A helical minibinder against the strand face of NikR

A face built from beta strands poses an awkward problem for a helical binder. Such a surface tends to be broad and shallow, and helices, whose backbone hydrogen bonds are largely satisfied internally, must recognize it with their side chains. The site here belongs to NikR, the nickel-responsive transcriptional regulator, from Fretibacterium. It mixes aliphatic residues and cysteines with hydroxyl-bearing and charged ones, so a partner has to reckon with several kinds of chemistry at once.

Target sequence: MTDKLVRFSVAMPESLFSEFEQRVRRSGRKNRSEALRFLVRRYLAEERWRGDEGEVYGTVTLVYDHHTPGLTRGLTEAQHCHGDVILCSTHIHVDCDTCLECVLLRGGSSRIQGFIEALGRIRGIKSLESVITSGA

Starting binder sequence: SKEEKAIANLIPLAQRQVILTLLDIWGISDEMTDERMEKWLEKGREAAEEIAKKAGVEFEEEFEEVLKERVERVKEVKKEVEEERKRNS

Folding the sequences together gives this model.
């Protein structure tokens, strides 16, 4: 059975659209429709893992300025409180102000969601990205 | 084991995620020079290697080729944007 195509319209601020188009060109994607389908699939995949009761695996990568007051304490607390889902992590000083940390995760989806949410509440994080997948 | 296989599948994801995170920051920062970006990407490579080591799996693959391709693509787009600015000034 062939899946039908649906057409719809979207309105957004001009500056947001301009940034989106620049990113599409940098990513090497052929057109806006392809980029949007990729984003929609990614969004739907995130929703599925959030409802999954089984064991999941993933990574979370964060970039931050380690001089930000309270940030290091918040990171330590979040990792301590969620140690059950942390397989391992690595921490790299990217330059004198900026750190990158990548954490490998395994555990229940709700526990991992809680960890990611706790990280998202920490002030001073410049980037927080996660990719989650089903277990073997 | 099942755990070792699951962890090995995470390594390519972690490598890709580190690279994409750094490229996203580079793409939105006027402060990021090509030289600084390459330094950041080398540090990202180090992070990806450390993760594989801590997980007890071999660092496999042509990470270098993927990295080179992405860096070249970003440089091309930056050149196109700069040329557009010159035409509009």
């Amino acid at each position: 059975m062939t899946d039908k195509l649906v057409r719809f319209s979207v309105a957004m601020p001009e500056s947001l659209f301009s940034e989106f188009e620049q990113r599409v060109r940098r990513s090497g994607r052929k057109n806006r429709s392809e980029a949007l389908r990729f984003l929609v699939r990614r969004y739907l995949a995130e929703e599925r893992w959030r409802g999954d009761e089984g064991e999941v695996y993933g990574t979370v990568t964060l970039v931050y300025d380690h001089h930000t007051p309270g940030l290091t304490r918040g990171l330590t607390e979040a990792q301590h409180c969620h140690g059950d889902v942390i397989l391992c992590s690595t921490h790299i000083h990217v330059d004198c102000d900026t750190c990158l940390e990548c954490v490998l995760l395994r555990g229940g989806s709700s526990r991992i969601q809680g960890f990611i949410e706790a990280l998202g509440r920490i002030r001073g994080i410049k980037s927080l990205e996660s990719v989650i997948t089903s277990g073997a | 084991s099942k755990e070792e296989k699951a962890i090995a599948n995470l390594i390519p994801l972690a490598q890709r995620q580190v690279i994409l995170t750094l490229l996203d920051i580079w793409g939105i920062s006027d402060e990021m020079t090509d030289e600084r970006m390459e330094k950041w990407l080398e540090k990202g490579r180090e992070a990806a290697e450390e993760i594989a080591k801590k997980a007890g799996v071999e660092f496999e693959e042509e990470f270098e080729e993927v990295l080179k391709e992405r860096v070249e693509r970003v440089k091309e787009v930056k050149k196109e944007v700069e040329e557009e600015r010159k035409r509009n000034s």

All structures and outcomes here are computed, and none has been confirmed by experiment. The binder has 89 residues in three helices, and at the outset the calculation cannot place it reliably on the target. Each design is made from the running best and compared with it.

The first design carries G27L and is strongly favored by the calculation. The binder now takes up a defined position, with the new leucine in helix 1 resting against target R26. Leucine can cover the hydrocarbon part of an arginine, and it also suits a helix better than glycine does, so either packing or a steadier helix may be responsible. This design becomes the running best.

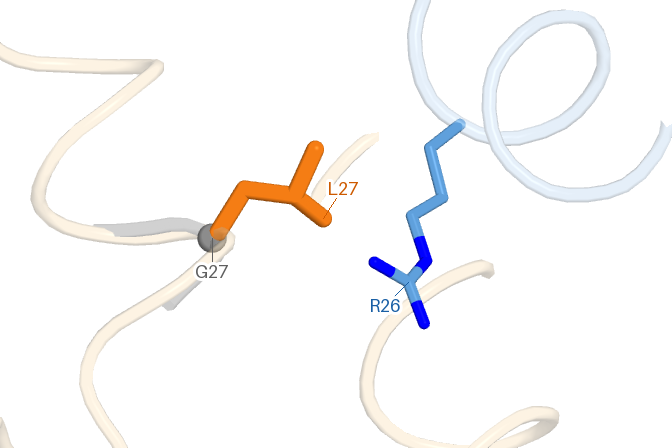
G27L beside target R26, with the old side chain in gray, the new one in orange and the target in blue. Each close-up shows one of several predicted models, with close polar atoms joined by dashes; the text follows the consensus of the predictions, so the two can differ.

With W26Y, predicted affinity rises. Neither ring makes lasting contact with the target from this helix 1 position, although binder E84 gains a salt bridge to target R25. The benefit appears to be indirect, perhaps a change in how the helices settle together. The tyrosine is carried forward.

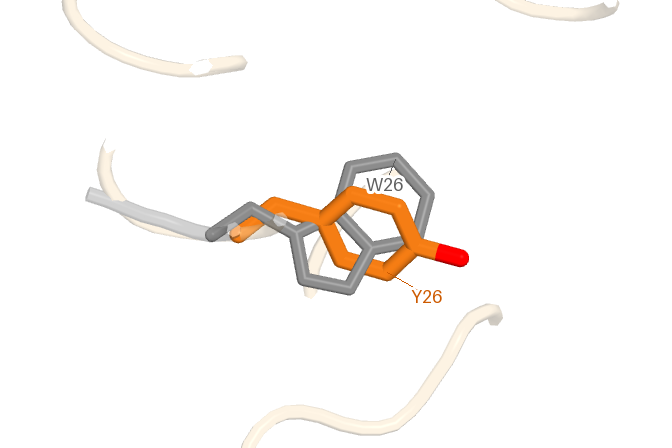
W26Y, with no target residue near enough to draw.

The pair L27V and R70P is disfavored. In helix 1, the leucine lies against target R26 and S27, whereas the shorter valine only grazes R26. In helix 3, proline removes a positive charge from the vicinity of target R29, but it also lacks the amide hydrogen that a helix relies on. Lost packing and a disturbed helix are both plausible causes, and neither mutation is kept.

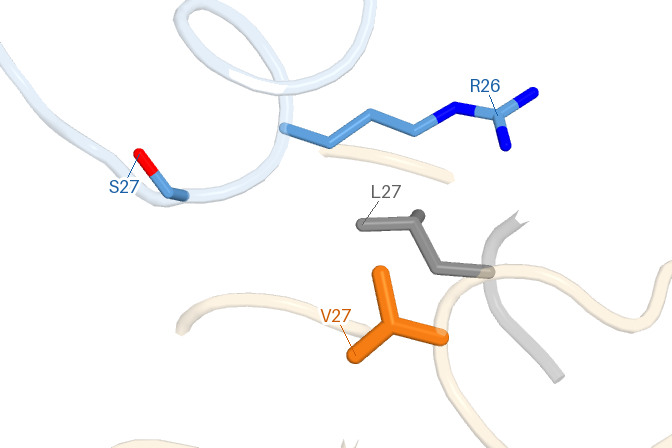
L27V with target R26 and S27.

I51Q is predicted to diminish binding severely. The isoleucine, in helix 2, covers a largely nonpolar patch formed by target C88, S89, T90, C102 and L104. With glutamine there, the calculation finds no dependable binding arrangement. An amide probably pays too much to shed its water in a place better matched to hydrocarbon, and isoleucine stays.

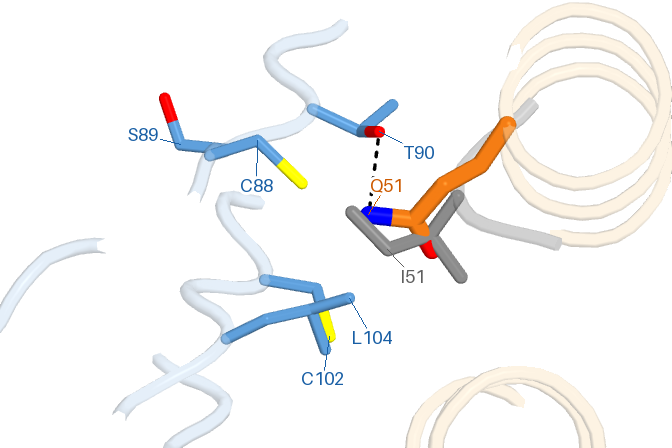
I51Q among target C88, S89, T90, C102 and L104.

F63Y, in helix 3, is predicted to boost binding. Neither residue engages the target consistently, and elsewhere binder Q17 loses its packing with target V131 while the salt bridge from binder E84 to target R25 disappears. These contacts do not explain the gain. The tyrosine joins the running best.

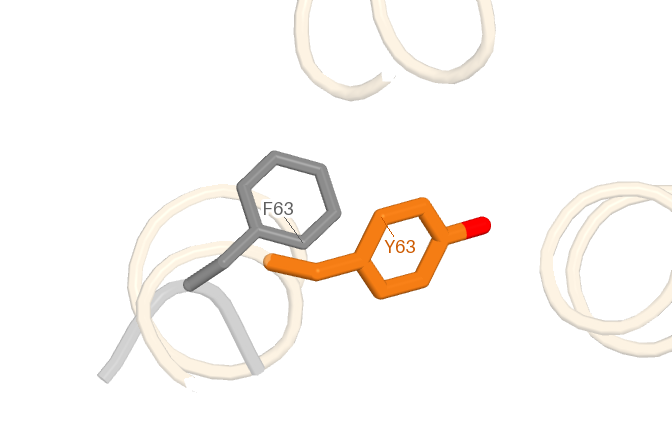
F63Y, with no target residue within drawing range.

K39R leaves predicted affinity about where it was. This exchange in helix 2 preserves the positive charge, and neither side chain holds on to the target. Some contacts rearrange, with binder E3 meeting target Y57 and binder K43 leaving target I92, but to no net advantage. The running best keeps its lysine.

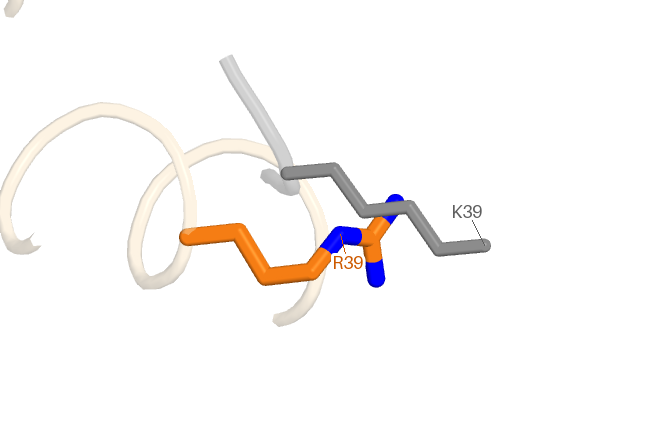
K39R, shown without target residues because none is close.

With A47G, predicted affinity falls steeply. The alanine methyl group in helix 2 sits against target I92, while glycine only skims I92 and T90. Removing the methyl probably leaves a gap between helix and strand, and glycine may loosen the helix as well. Alanine is retained.

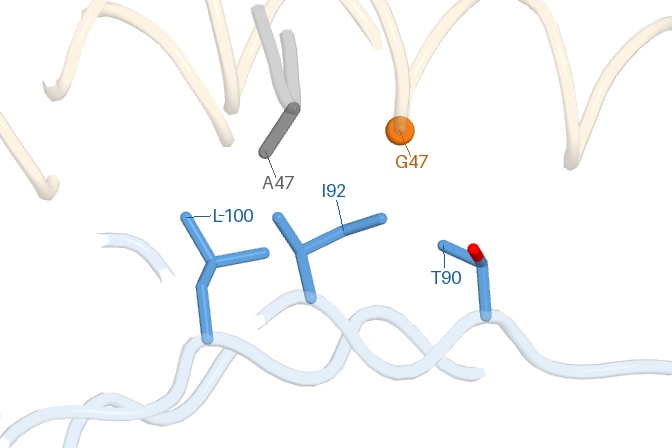
A47G opposite target T90, I92 and L100.

The design combining L20D and E82K is favored by the calculation. In helix 1, a leucine with no persistent target contact becomes an aspartate near target E129, a meeting of like charges that would ordinarily be a liability. Binder position 82, in helix 3, has no regular partner before or after. The telling change may lie elsewhere, since binder Q17 now packs against target T61 and hydrogen bonds to its side chain and backbone. Neither mutation can be credited alone, and both are carried forward.

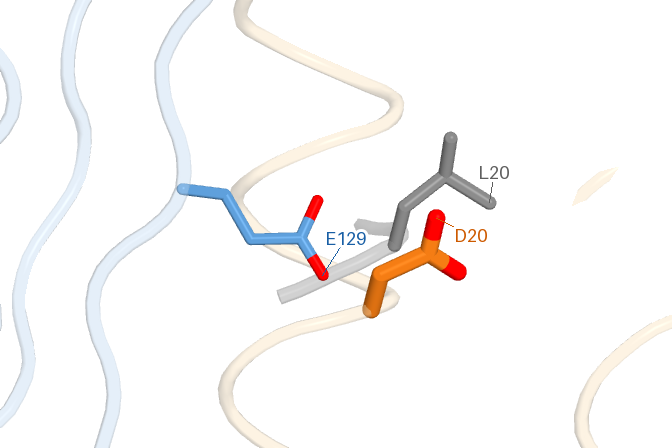
L20D near target E129.

M37I lowers predicted affinity. Neither side chain at this helix 2 position has a stable target contact, yet the interface adjusts: binder E46 leaves target I92, while binder D20 gains a salt bridge to target R29. The contacts give no clear reason for the decline, though a beta-branched residue may fit the binder's own fold less well. Methionine stays.

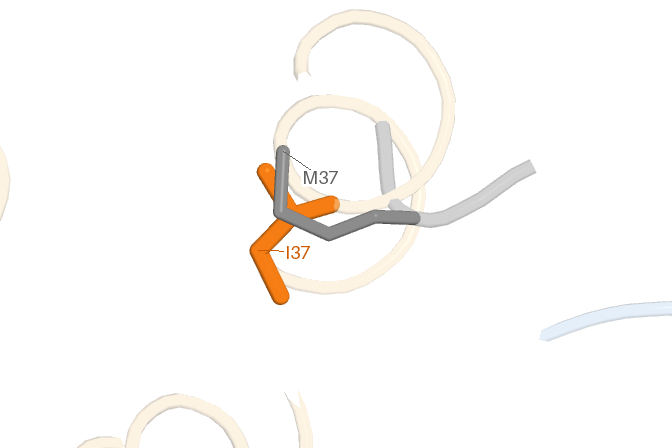
M37I, with no target residue close enough to show.

A55L, also in helix 2, is disfavored by the calculation. Alanine just brushes target C88 and L104, and leucine makes fuller contact with C88. However, binder I7, E46 and I51 lose their packing with target L87, I92 and S89, respectively. The larger side chain seems to win its own contact by propping other parts of the interface apart, and it is not adopted.

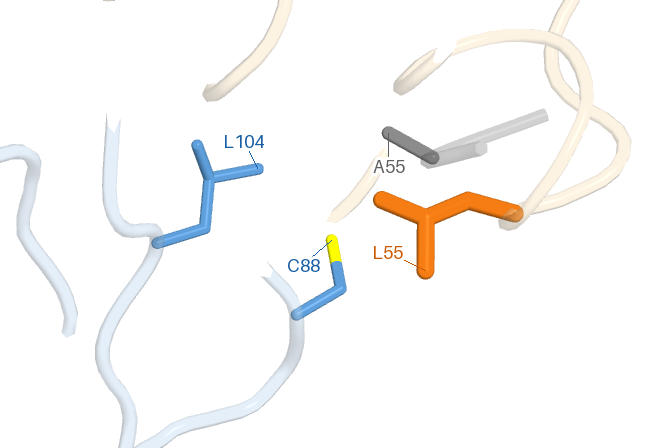
A55L next to target C88 and L104.

Q17F is predicted to diminish binding greatly. From helix 1, the glutamine hydrogen bonds to the side chains and backbone of target T59 and T61. Phenylalanine lies against target T61, E129 and V131 but can form none of those bonds, and binder T21 loses touch with T61. A rigid nonpolar ring appears poorly suited to this polar stretch. The running best is unchanged.

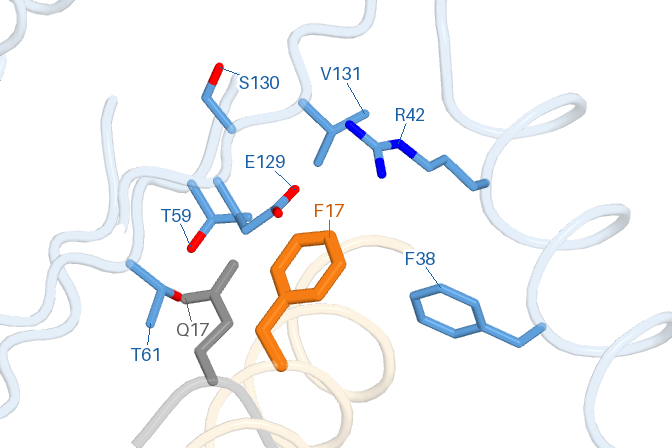
Q17F with target residues including T59, T61, E129 and V131.

For L10F, the calculation gives a large fall in predicted affinity. The helix 1 leucine nestles against target Y57, G58 and L104. Phenylalanine keeps Y57 and L104 and reaches target T133, but gives up G58, while binder V18 parts from target L100. Both side chains are hydrophobic, so the likely difficulty is the size and flatness of the ring. Leucine remains.

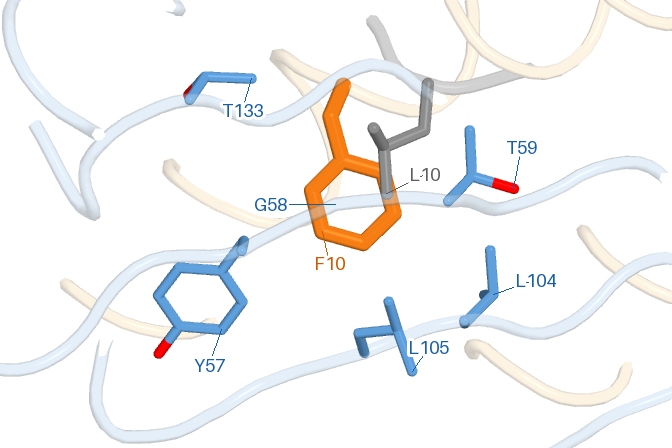
L10F with target residues including Y57, G58, L104 and T133.

Together, Q17R and R73S make little difference to predicted binding. Arginine trades the glutamine's hydrogen bonds with target T59 and T61 for packing against V131. In helix 3, serine loses the bond from binder R73 to the backbone of target R25 and scarcely reaches G28. The two effects cannot be separated, but the glutamine's bonds are apparently replaceable in this setting. Read beside Q17F, the result suggests that a flexible, polar-tipped side chain fits where an aromatic one does not. Neither mutation is taken up.

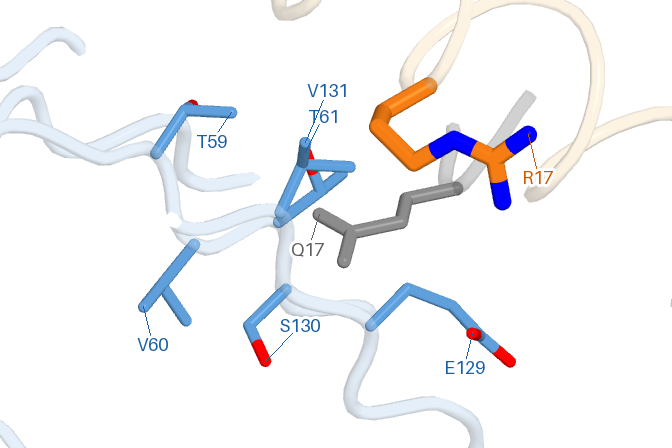
Q17R with target residues including T59, T61, E129 and V131.

D20V with K54L is strongly disfavored. Valine removes the like-charge pairing with target E129. In helix 2, leucine preserves the lysine's contact with target C88 but cannot reproduce its hydrogen bond to the backbone of S89. Binder I51 also pulls away from C88 and S89, and binder Q17 loses its bond to the backbone of target T61. Either mutation could be responsible, and any relief of charge repulsion is too small to compensate. Both are dropped.

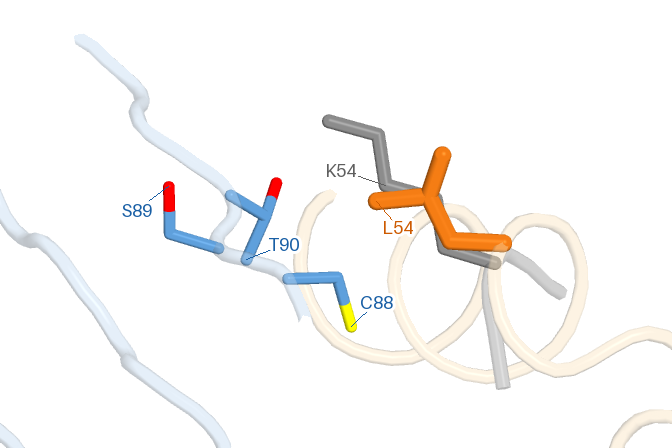
K54L alongside target C88, S89 and T90.

W40F makes predicted affinity fall sharply. The tryptophan in helix 2 spreads over target V94, D95 and T98 and donates a hydrogen bond to D95. With phenylalanine, which is smaller and has no ring NH, the binder can no longer be placed with confidence. Aromatic character alone seems insufficient here, and tryptophan is kept.

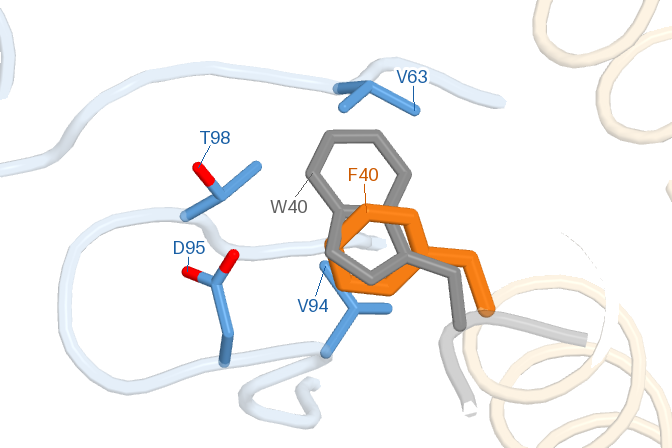
W40F with target V63, V94, D95 and T98.

The helix 3 mutations E69D and R73K are roughly neutral in the calculation. Both conserve charge. Binder position 69 has no enduring target contact in either form, and lysine fails to keep the arginine's hydrogen bond to the backbone of target R25. That bond has again been lost without an evident penalty, which suggests that it contributes little. The running best stands.

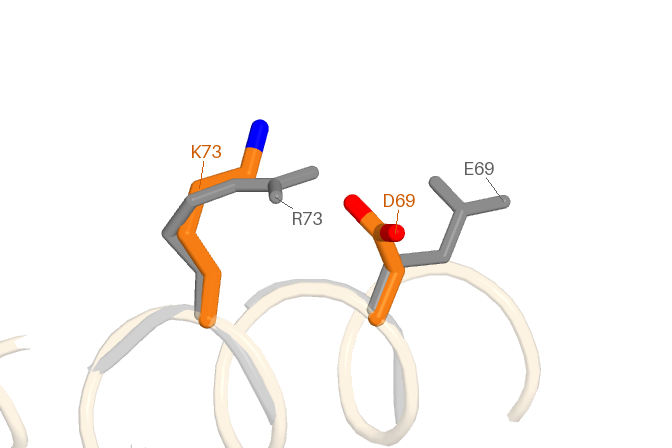
R73K and E69D, with no target residue near enough to include.

W40L is predicted to diminish binding. Leucine retains contact with target V94 but loses D95 and T98, including the hydrogen bond, and the binder shifts on the target. Binder I7 leaves target L87, and binder Q17 loses its bond to the T61 backbone. The penalty is milder than for phenylalanine, so size alone does not order the results. Both replacements lack the indole's combination of broad surface and hydrogen bond donor, which may be why tryptophan holds its place.

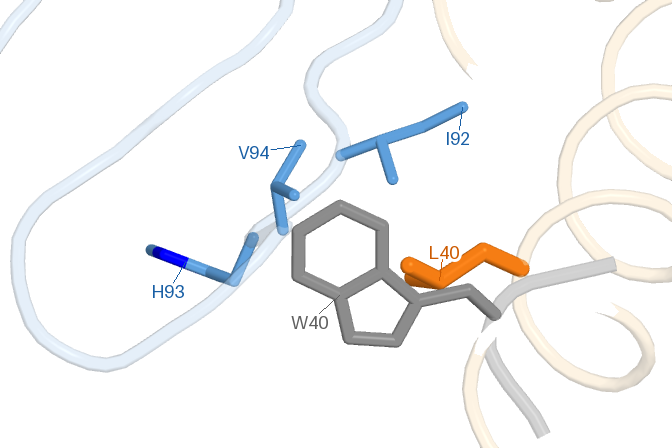
W40L with target I92, H93 and V94.

A14S is heavily disfavored by the calculation. The helix 1 alanine rests on target T59, and serine keeps that contact while adding a hydrogen bond to it. Yet the binder moves, its Q17 loses the hydrogen bonds to target T61, and its I7 separates from target L87. The hydroxyl may be satisfied only at the expense of the wider fit, so alanine stays.

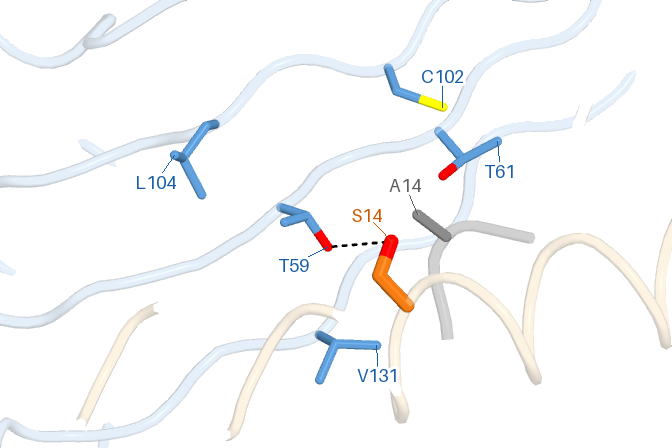
A14S with target T59, T61, C102, L104 and V131.

With L10K, predicted affinity falls a long way. The leucine's packing against target Y57, G58 and L104 gives way to a complex with no reliable arrangement. Burying a charged amine on this nonpolar patch is probably costly. Taken with L10F, the result points to a need for both hydrocarbon character and a suitable shape, and the mutation is discarded.

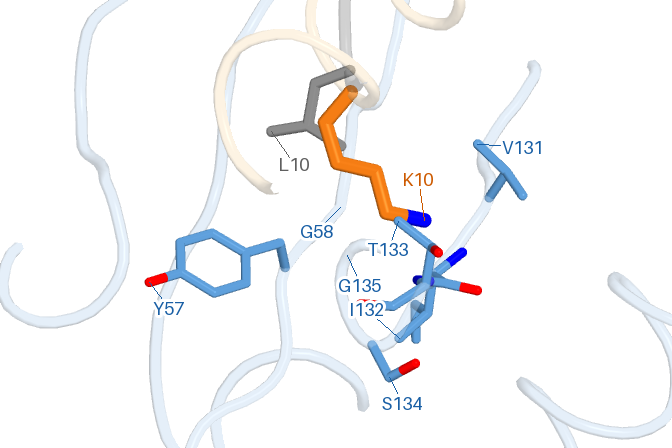
L10K with target residues including Y57, G58, V131 and T133.

The best design overall is the one produced by L20D and E82K, which also inherits G27L, W26Y and F63Y. It is strongly favored over the starting binder, and its interface is predicted with confidence.

Final binder sequence: SKEEKAIANLIPLAQRQVIDTLLDIYLISDEMTDERMEKWLEKGREAAEEIAKKAGVEFEEEYEEVLKERVERVKEVKKEVKEERKRNS

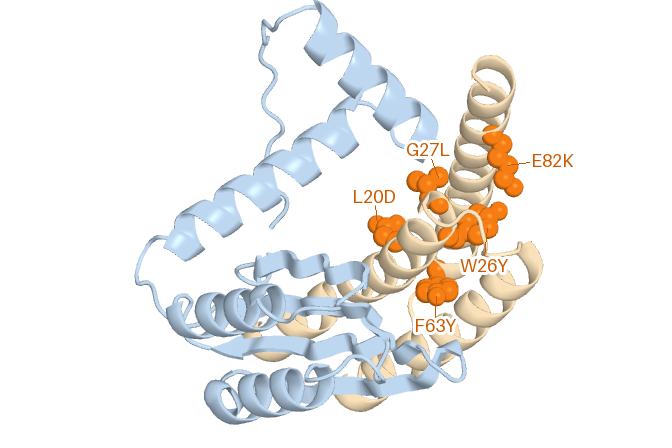
The whole final complex, with the target in pale blue, the binder in pale orange and the side chains that differ from the start as orange spheres.

The predictions favor a binder that lays helices 1 and 2 across the target's strands with closely fitted side chains. They call for aliphatic residues at binder L10, over target Y57, G58 and L104, and at binder I51, over the patch around target C88, C102 and L104. Alanine is preferred at binder positions 14 and 47, facing target T59 and I92, and tryptophan at position 40, where it both covers target V94 and bonds to D95. Binder I7, V18, L22 and I25 extend the modelled packing, although their importance is untested.

Polar parts of the site appear to suit polar partners. Binder Q17 complements target T59 and T61, with arginine tolerated in a paired change. Binder K54 reaches the backbone of target S89, and binder E3 and R36 form salt bridges with target R106 and D95, though the separate worth of these contacts is unknown. Positions outside the main contact surface also deserve attention, since none of the retained mutations makes a steady attractive contact in the final complex.

The calculation argues against polar or charged groups on the nonpolar patches, phenylalanine at binder positions 10 and 17, glycine at 47, a hydroxyl at 14, extra bulk at 55 and smaller substitutes for W40. It favors preserving the fit of both helices over gaining a local contact that disturbs it.